Designing a minibinder for TnpV

The target is a TnpV protein from Lachnospiraceae, or possibly one domain of it.

Target sequence: MYYPDLGLSEGTGYSIGKYGRLRRKYLQEERKEEDFRLFLNGELNEHLRRVDEACEQRMEVLIEQMMGRLGVTEQLKAENQMKWVGMTNNIRNLAEEIVVEEIVYQ

Starting design, a 90-residue minibinder: MDFLAYFKKNLKKIKEMREEGISASVIKEEIIEIILKALRKADEDEYDYIIDKSEEGADQIEFDEENATEESRFLYQLGILEYLIEKLEE

Backbone model:
């Protein structure tokens, strides 16, 4: 078991993804008292895992909604794969921007 | 602030609360506030010292976050507070 300042990586037995890592950086830089409170209470890793899960779930919903609204379908993929890839990448980037602002930077 | 005197006074208070039967969930919140209050009063060097020694003290304590209970969280925080006092006495 690692304590928070040394053990937050995916390769060490803790399943903290990119949103959890971004959340920890935000806490350390902008919310130091909250970061230390989570550390003292022994809940830091659980918090970061919950942020990861919330962000991934929100990403899935947003991407599905945006793809539906913008006509990014399997038919489009079959007819024009390069356009499908470009639109999907743009949707993912926009969704990520929204999710990070909504969940990570709070 | 005289951090050593402050922490010692509050440690005595924490032990009295425990003897009176106050729950671990209440006492652990009190320990958190004791340390946070010290951090709010600390200058930059004192702040860094308290952070560093809290992390150092936590490193001495085996703590299973995944299976934590209110009692194990209380003991974890108490250990950190006791470590802070030990280092300040040096």
């Amino acid at each position: 078991m690692y304590y928070p300042d040394l053990g937050l990586s995916e390769g060490t037995g803790y399943s903290i993804g990119k949103y959890g890592r971004l959340r920890r950086k935000y806490l350390q830089e902008e919310r130091k008292e909250e970061d230390f409170r989570l550390f003292l209470n022994g809940e830091l890793n659980e918090h970061l895992r919950r942020v990861d899960e919330a962000c991934e779930q929100r990403m899935e919903v947003l991407i599905e909604q945006m793809m539906g609204r913008l006509g990014v379908t399997e038919q489009l993929k079959a007819e024009n794969q390069m356009k499908w890839v470009g639109m999907t990448n743009n949707i993912r980037n926009l969704a990520e921007e929204i999710v990070v602002e909504e969940i990570v930077y709070q | 602030m005289d951090f050593l005197a402050y922490f010692k006074k509050n440690l005595k208070k924490i032990k009295e609360m425990r003897e009176e039967g106050i729950s671990a969930s209440v006492i652990k919140e009190e320990i958190i506030e004791i340390i946070l209050k010290a951090l709010r009063k600390a200058d930059e060097d004192e702040y860094d010292y308290i952070i560093d020694k809290s992390e150092e003290g936590a490193d001495q304590i085996e703590f299973d976050e995944e299976n934590a209970t209110e009692e194990s969280r209380f003991l974890y925080q108490l250990g950190i507070l006791e470590y802070l006092i030990e280092k300040l006495e040096e």

The site is a helical stretch of the target carrying hydrophobic Phe36, Phe39 and Leu40 among polar Glu33, Arg37 and Asn41, with Gly42 in the loop beyond. Every structure and outcome here is computed; nothing is measured. Swaps always refer to binder residues, and each variant is made from and compared with the best design so far, the current lead.

Do Glu29 to Ile, Phe63 to Gln, Gln77 to Arg and Ile80 to Val damage binding?

Result: They do; predicted binding suffers. The binder shifts, and position 63 leaves target Gly42. Arg77 keeps a hydrogen bond to target Asn41 but lacks the one glutamine makes to the Leu40 backbone, possibly part of the cost. The starting design stays.

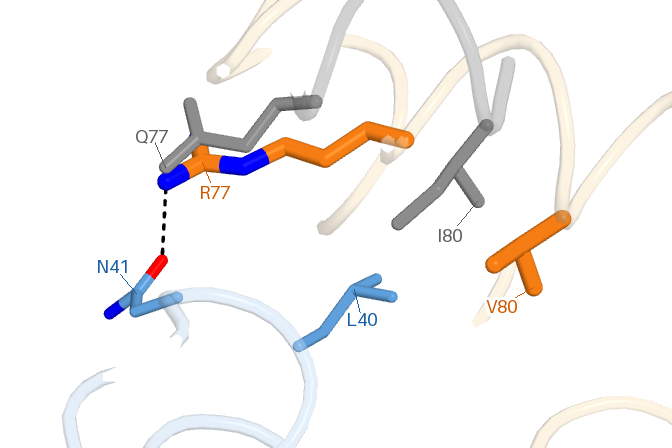
Gln77 to Arg and Ile80 to Val by target Leu40 and Asn41, with old side chains gray, new ones orange and target residues blue. Throughout, dashed lines are the polar contacts of just the one model drawn; a bond that most other predictions lack is treated as absent in the text.

What consequence do you predict from Ser54 to Trp, Glu55 to Val and Arg73 to Gln?

Result: Probably far weaker engagement, with no reliable placement of the binder. Ser54, in helix 3, lies against target Phe36, where tryptophan may be too large, though the other swaps could contribute.

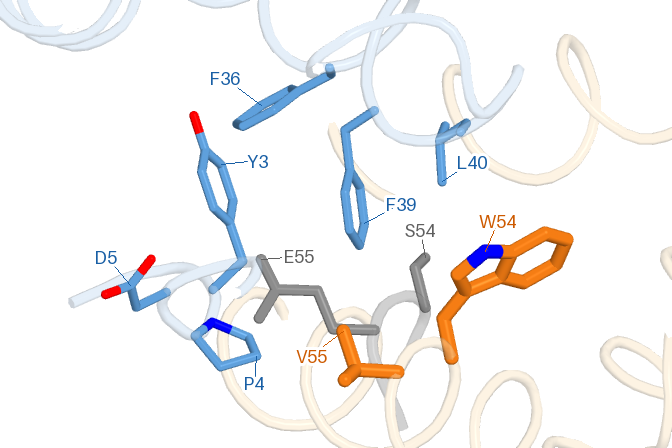
Glu55 to Val and Ser54 to Trp near target Phe36, Phe39 and Leu40.

Do Gly57 to Ala and Tyr76 to Arg make the binder less effective?

Result: No, more effective in the prediction, and this becomes the current lead. Tyr76 in helix 4 only grazes the target, whereas arginine hydrogen bonds to the backbone of target Phe39 and Leu40, plausibly reaching free carbonyls at the helix end. Ala57 makes no lasting contact but may stabilize helix 3.

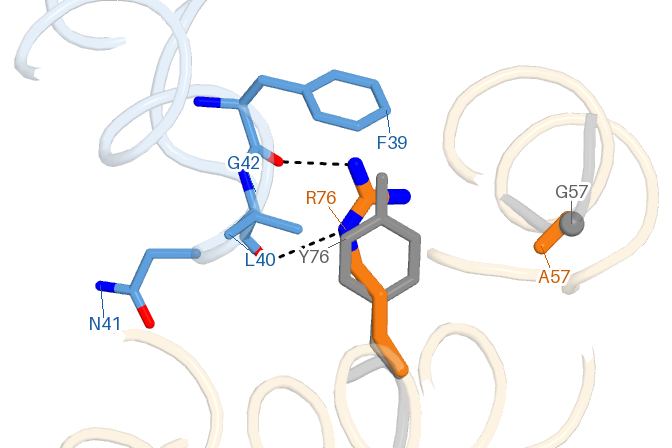
Tyr76 to Arg and Gly57 to Ala, with target Phe39 through Gly42.

Is binding harmed by Lys28 to Ser, Ser54 to Val, Glu65 to Asn and Ile80 to Tyr?

Result: It isn't; modelled binding is stable. The binder repositions, losing Lys28's hydrogen bond to target Asn41 and Glu65's to Asn45 and Glu46, so these seem dispensable. Val54 still meets target Phe36. The lead is unchanged.

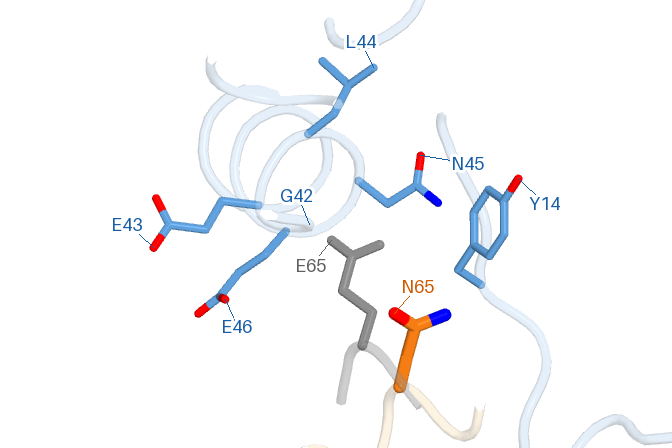
Glu65 to Asn beside target Gly42 through Glu46.

How do Lys28 to Ala, Ile51 to Val, Arg73 to Ile and Arg76 to Tyr affect engagement?

Result: Probably no change, so the lead stands. Both arginines' bonding patterns are disrupted, but in a shifted pose Tyr76 hydrogen bonds to the target Phe39 backbone, and binder Ser54 and Ile80 reach that residue too, perhaps compensating.

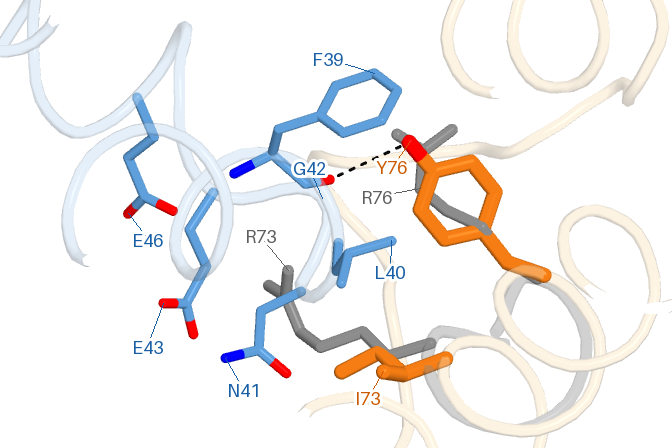
Arg76 to Tyr and Arg73 to Ile near target Phe39 through Glu43.

Do Ile35 to Phe, Ile51 to Val and Asp52 to Glu leave the binder less effective?

Result: No, it is predicted to be more effective, and all three carry forward. In helix 2, Ile35 touches only target Leu40, while phenylalanine spans Leu40 and Phe36, plausibly burying more hydrophobic surface. Val51 stays on target Phe36, and Glu52 has no steady partner.

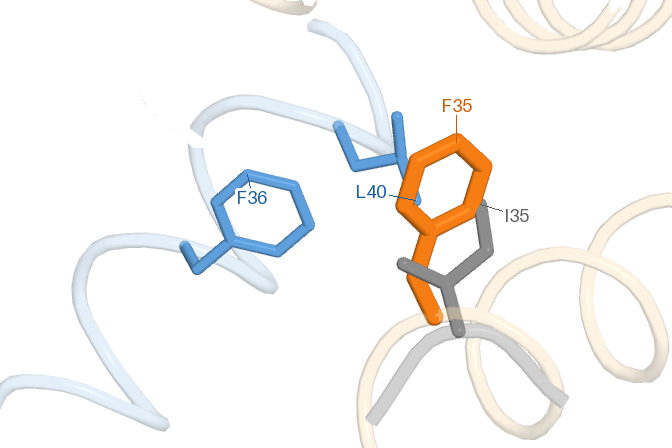
Ile35 to Phe against target Phe36 and Leu40.

Does binding suffer with Glu29 to Asp and Glu55 to Arg?

Result: It doesn't; computed binding holds steady, and neither swap is kept. The shorter Asp29 loses a salt bridge to target Arg37. Arg55 gains one to target Asp35 but approaches the like-charged Arg24, so the effects may cancel.

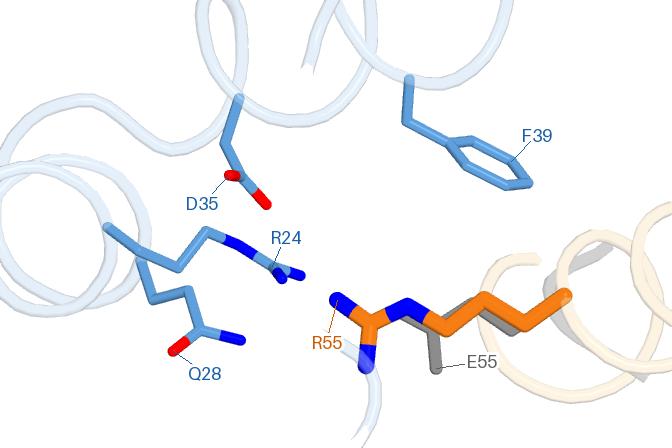
Glu55 to Arg among target Arg24, Asp35 and Phe39.

What happens to engagement with Tyr47 to Phe, Ser54 to Glu and Arg73 to Gln?

Result: It probably weakens greatly. Glu54 puts a charge against target Phe36 and Phe39, where shedding its water would be costly. Gln73 loses the bond to the target Gly42 backbone, and binder Gln77 loses its bond to Leu40. Phe47 still rests on target Lys32.

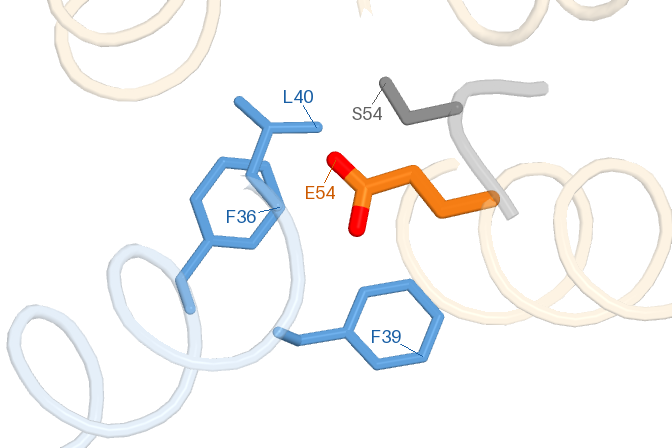
Ser54 to Glu beside target Phe36, Phe39 and Leu40.

Is the binder less effective with Phe35 to Trp, Leu39 to Ile and Glu55 to Lys?

Result: Yes, less effective as modelled. Trp35 and Ile39 keep their partners, but Lys55 nearly lets go of target Phe39, and binder Arg73 and Arg76 each lose a backbone hydrogen bond. The reshaped side chains may fit less closely.

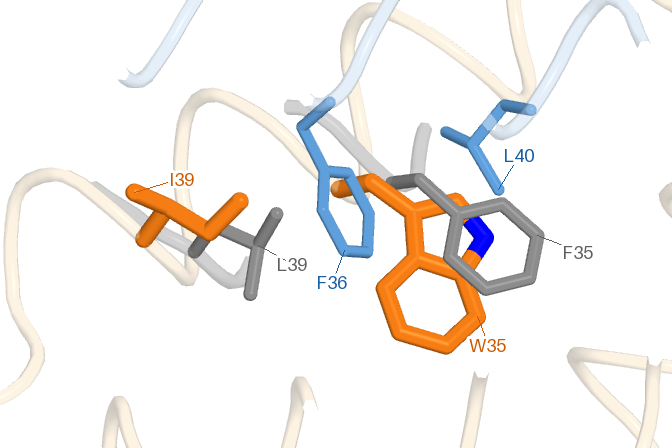
Phe35 to Trp and Leu39 to Ile with target Phe36 and Leu40.

Do Ile27 to Leu, Ile31 to Thr and Gln60 to Leu weaken binding?

Result: They don't; predicted binding is stable, and the lead remains. Positions 27 and 60 have no lasting target contact, and either residue at 31 merely brushes target Leu40.

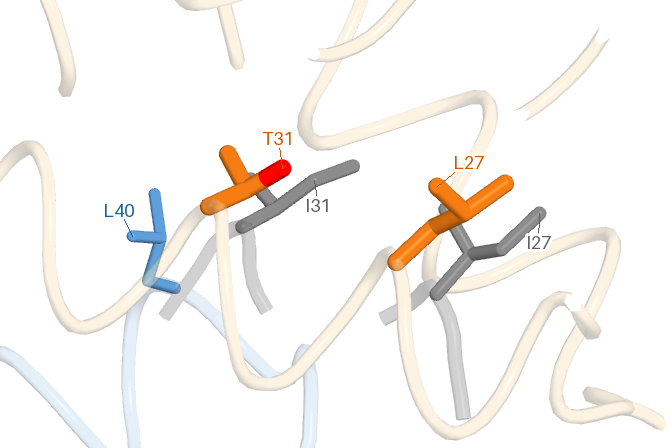
Ile31 to Thr and Ile27 to Leu, with target Leu40.

What do you expect from Phe35 to Leu, Glu55 to Phe, Glu66 to Ile and Arg73 to Thr?

Result: Probably no change in engagement, so none is adopted. Phe55 extends from target Phe39 to Tyr3, Pro4, Leu6 and Phe36, and Ile66 finds target Tyr14. These gains may be offset as Leu35 leaves target Phe36 and position 73 loses its backbone bonds.

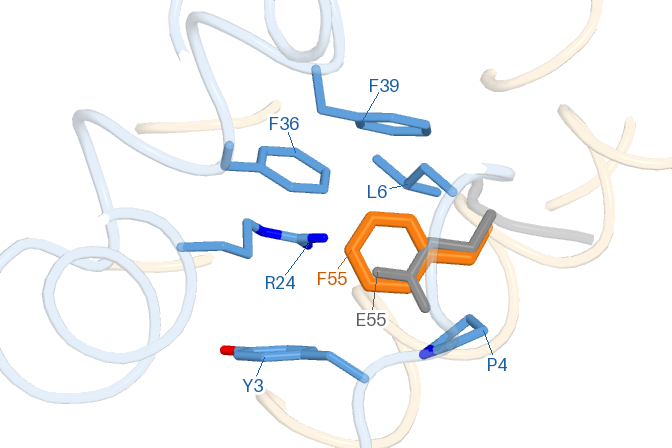
Glu55 to Phe among target Tyr3, Pro4, Leu6, Phe36 and Phe39.

Do Ile32 to Val, Tyr47 to Phe, Glu65 to Tyr and Arg73 to Ser make the binder less effective?

Result: No, more effective by prediction, giving a new current lead. In the binder's loop, Tyr65 trades glutamate's hydrogen bonds for packing on target Tyr2 and Gly42, and removes a negative charge near target Glu46. That may outweigh Ser73's lost backbone bonds. Val32 retains target Arg37 and Leu40, and Phe47 retains Lys32.

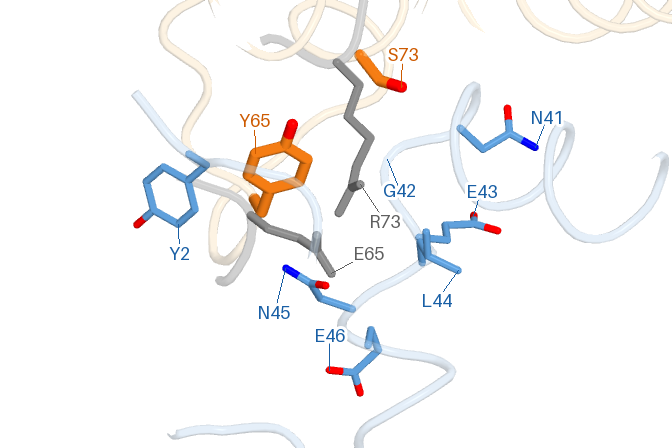
Glu65 to Tyr and Arg73 to Ser near target Tyr2 and Asn41 through Glu46.

Is binding damaged by Ile31 to Thr, Gln60 to Gly and Ile85 to Val?

Result: It isn't; modelled binding stays level, and the lead stands. Thr31 just skims target Leu40, as isoleucine does, and the other positions lie off the interface.

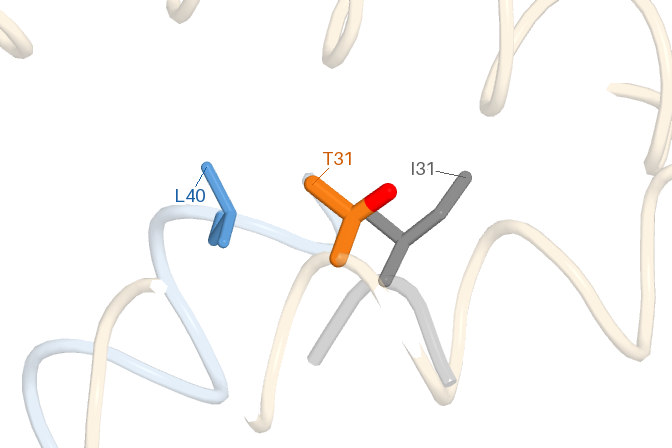
Ile31 to Thr near target Leu40.

How does engagement respond to Leu36 to Val, Leu39 to Ala, Glu62 to Phe and Tyr65 to Asn?

Result: It is probably weaker. The pose moves, and Asn65 loses target Tyr2 and scarcely reaches Gly42. Val36 and Ala39 still meet target Glu33 and Phe36 respectively, but likely cover less surface.

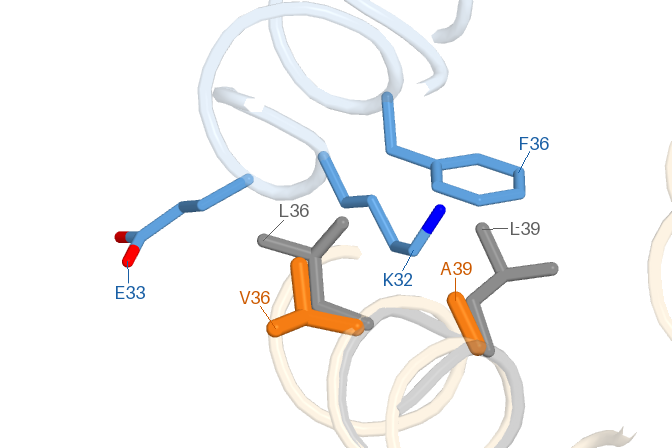
Leu36 to Val and Leu39 to Ala by target Glu33 and Phe36, with the old binder overlaid on the new pose.

Do Ile31 to Pro, Glu55 to Asn, Glu62 to Leu and Arg76 to Leu reduce effectiveness?

Result: Yes, sharply in the prediction. The binder shifts, Asn55 gives up a salt bridge to target Arg24, and Leu76's side chain cannot hydrogen bond to the backbone of target Phe39 and Leu40. Proline may also distort helix 2.

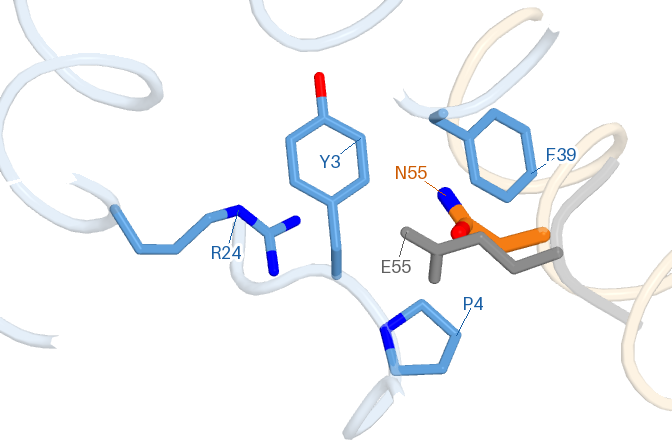
Glu55 to Asn near target Pro4, Arg24 and Phe39.

Do Ile31 to Tyr, Phe35 to Tyr and Tyr65 to Val harm binding?

Result: They do; predicted binding suffers badly. Val65 loses target Tyr2. Both new tyrosines lie on target Leu40, while binder Gln77 and Ile80 come away from it, suggesting crowding.

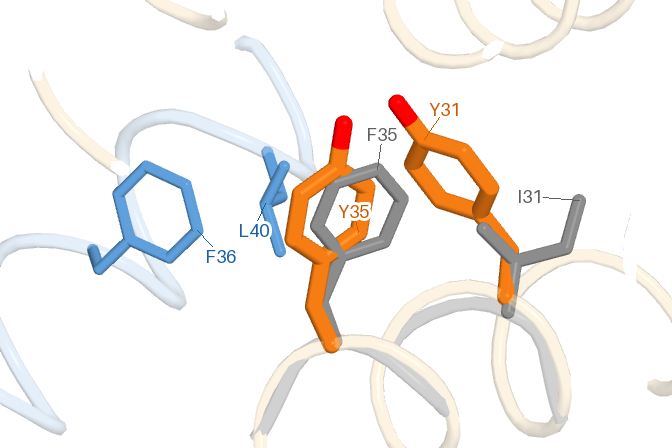
Phe35 to Tyr and Ile31 to Tyr by target Phe36 and Leu40.

What follows from Leu36 to Asp and Tyr65 to Thr?

Result: Probably weaker engagement. Asp36 forms a salt bridge with target Arg37, but binder Arg40 loses its bridge to target Glu33, and Thr65 loses target Tyr2. The new charge pair apparently cannot cover these losses.

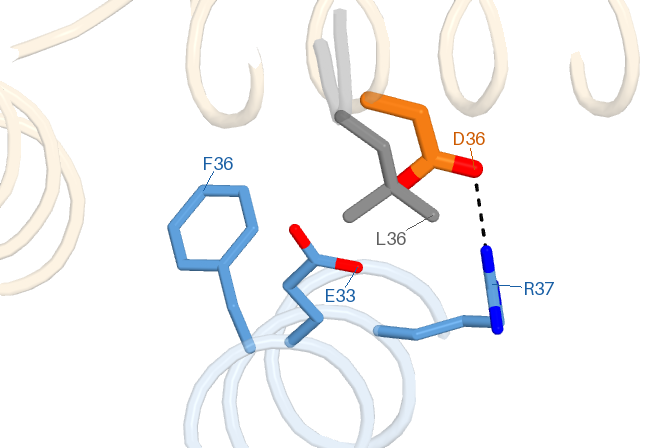
Leu36 to Asp near target Glu33, Phe36 and Arg37.

Do Val32 to Ile, Phe35 to Ile and Tyr65 to Glu make the binder less effective?

Result: Yes, far less effective as computed. Glu65 recovers its hydrogen bonds to target Asn45 and Glu46 but leaves Tyr2, and binder Gln77 loses contacts with target Leu40 and Asn41. All three residues come from the starting design, so their value seems to depend on their neighbors.

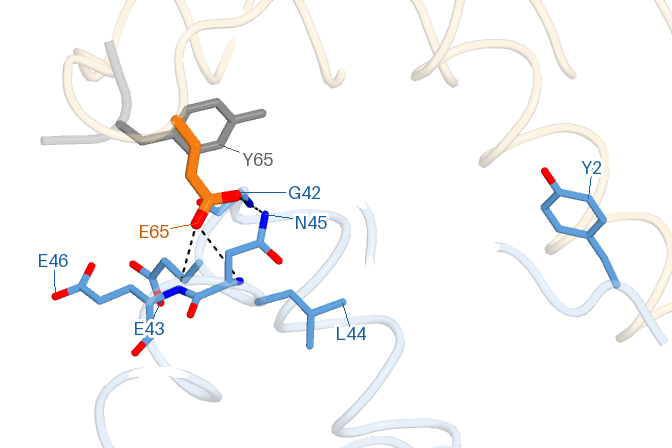
Tyr65 to Glu beside target Tyr2 and Gly42 through Glu46.

Does binding suffer with Val32 to Ile, Leu39 to Ile and Ala58 to Leu?

Result: It does; predicted binding falls steeply, and no dependable pose emerges. Ala58 sits against target Phe39, where leucine may not fit, but without a pose the cause stays uncertain.

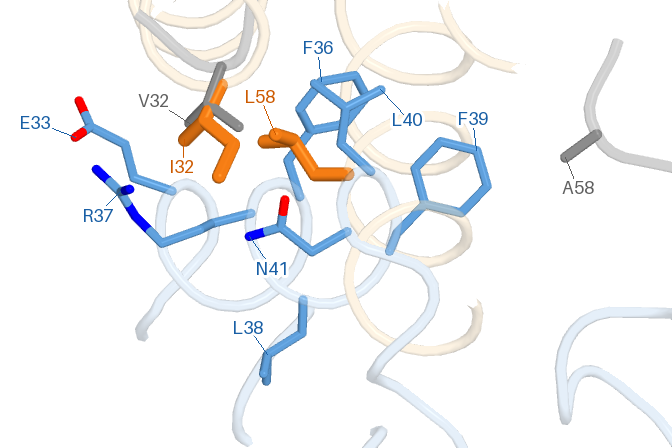
Val32 to Ile and Ala58 to Leu by target Arg37, Phe39 and Leu40, with the variant overlaid on the earlier pose.

The best design is the lead that introduces Tyr65, predicted to bind far better than the start, with a confidently modelled interface. It carries Val32, Phe35, Phe47, Val51, Glu52, Ala57, Tyr65, Ser73 and Arg76.

Final sequence: MDFLAYFKKNLKKIKEMREEGISASVIKEEIVEIFLKALRKADEDEFDYIVEKSEEAADQIEFDYENATEESSFLRQLGILEYLIEKLEE

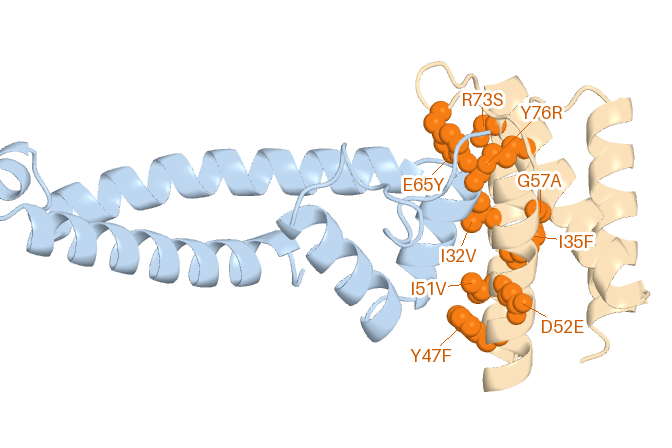
The final complex, target pale blue and binder pale orange, with side chains that differ from the start as orange spheres.

Because swaps come in groups, individual credit is inferred. The predictions favor close hydrophobic cover of target Phe36, Phe39 and Leu40, supplied by binder Val32, Phe35, Leu39, Val51 and Ile80, with small, uncharged residues at 54 and 58. They favor an aromatic ring at 65 against target Tyr2 and Gly42, and hydrogen bond donors at 76 and 77 for the backbone at the target's helix end. Around this core, binder Glu33, Arg40 and Glu55 pair with target Arg37, Glu33 and Arg24, while position 73 can be small.

The predictions discourage tryptophan or glutamate at 54, leucine at 58 or 76, tyrosine or tryptophan at 35, replacing Leu39, and giving up Tyr65 once it is in place.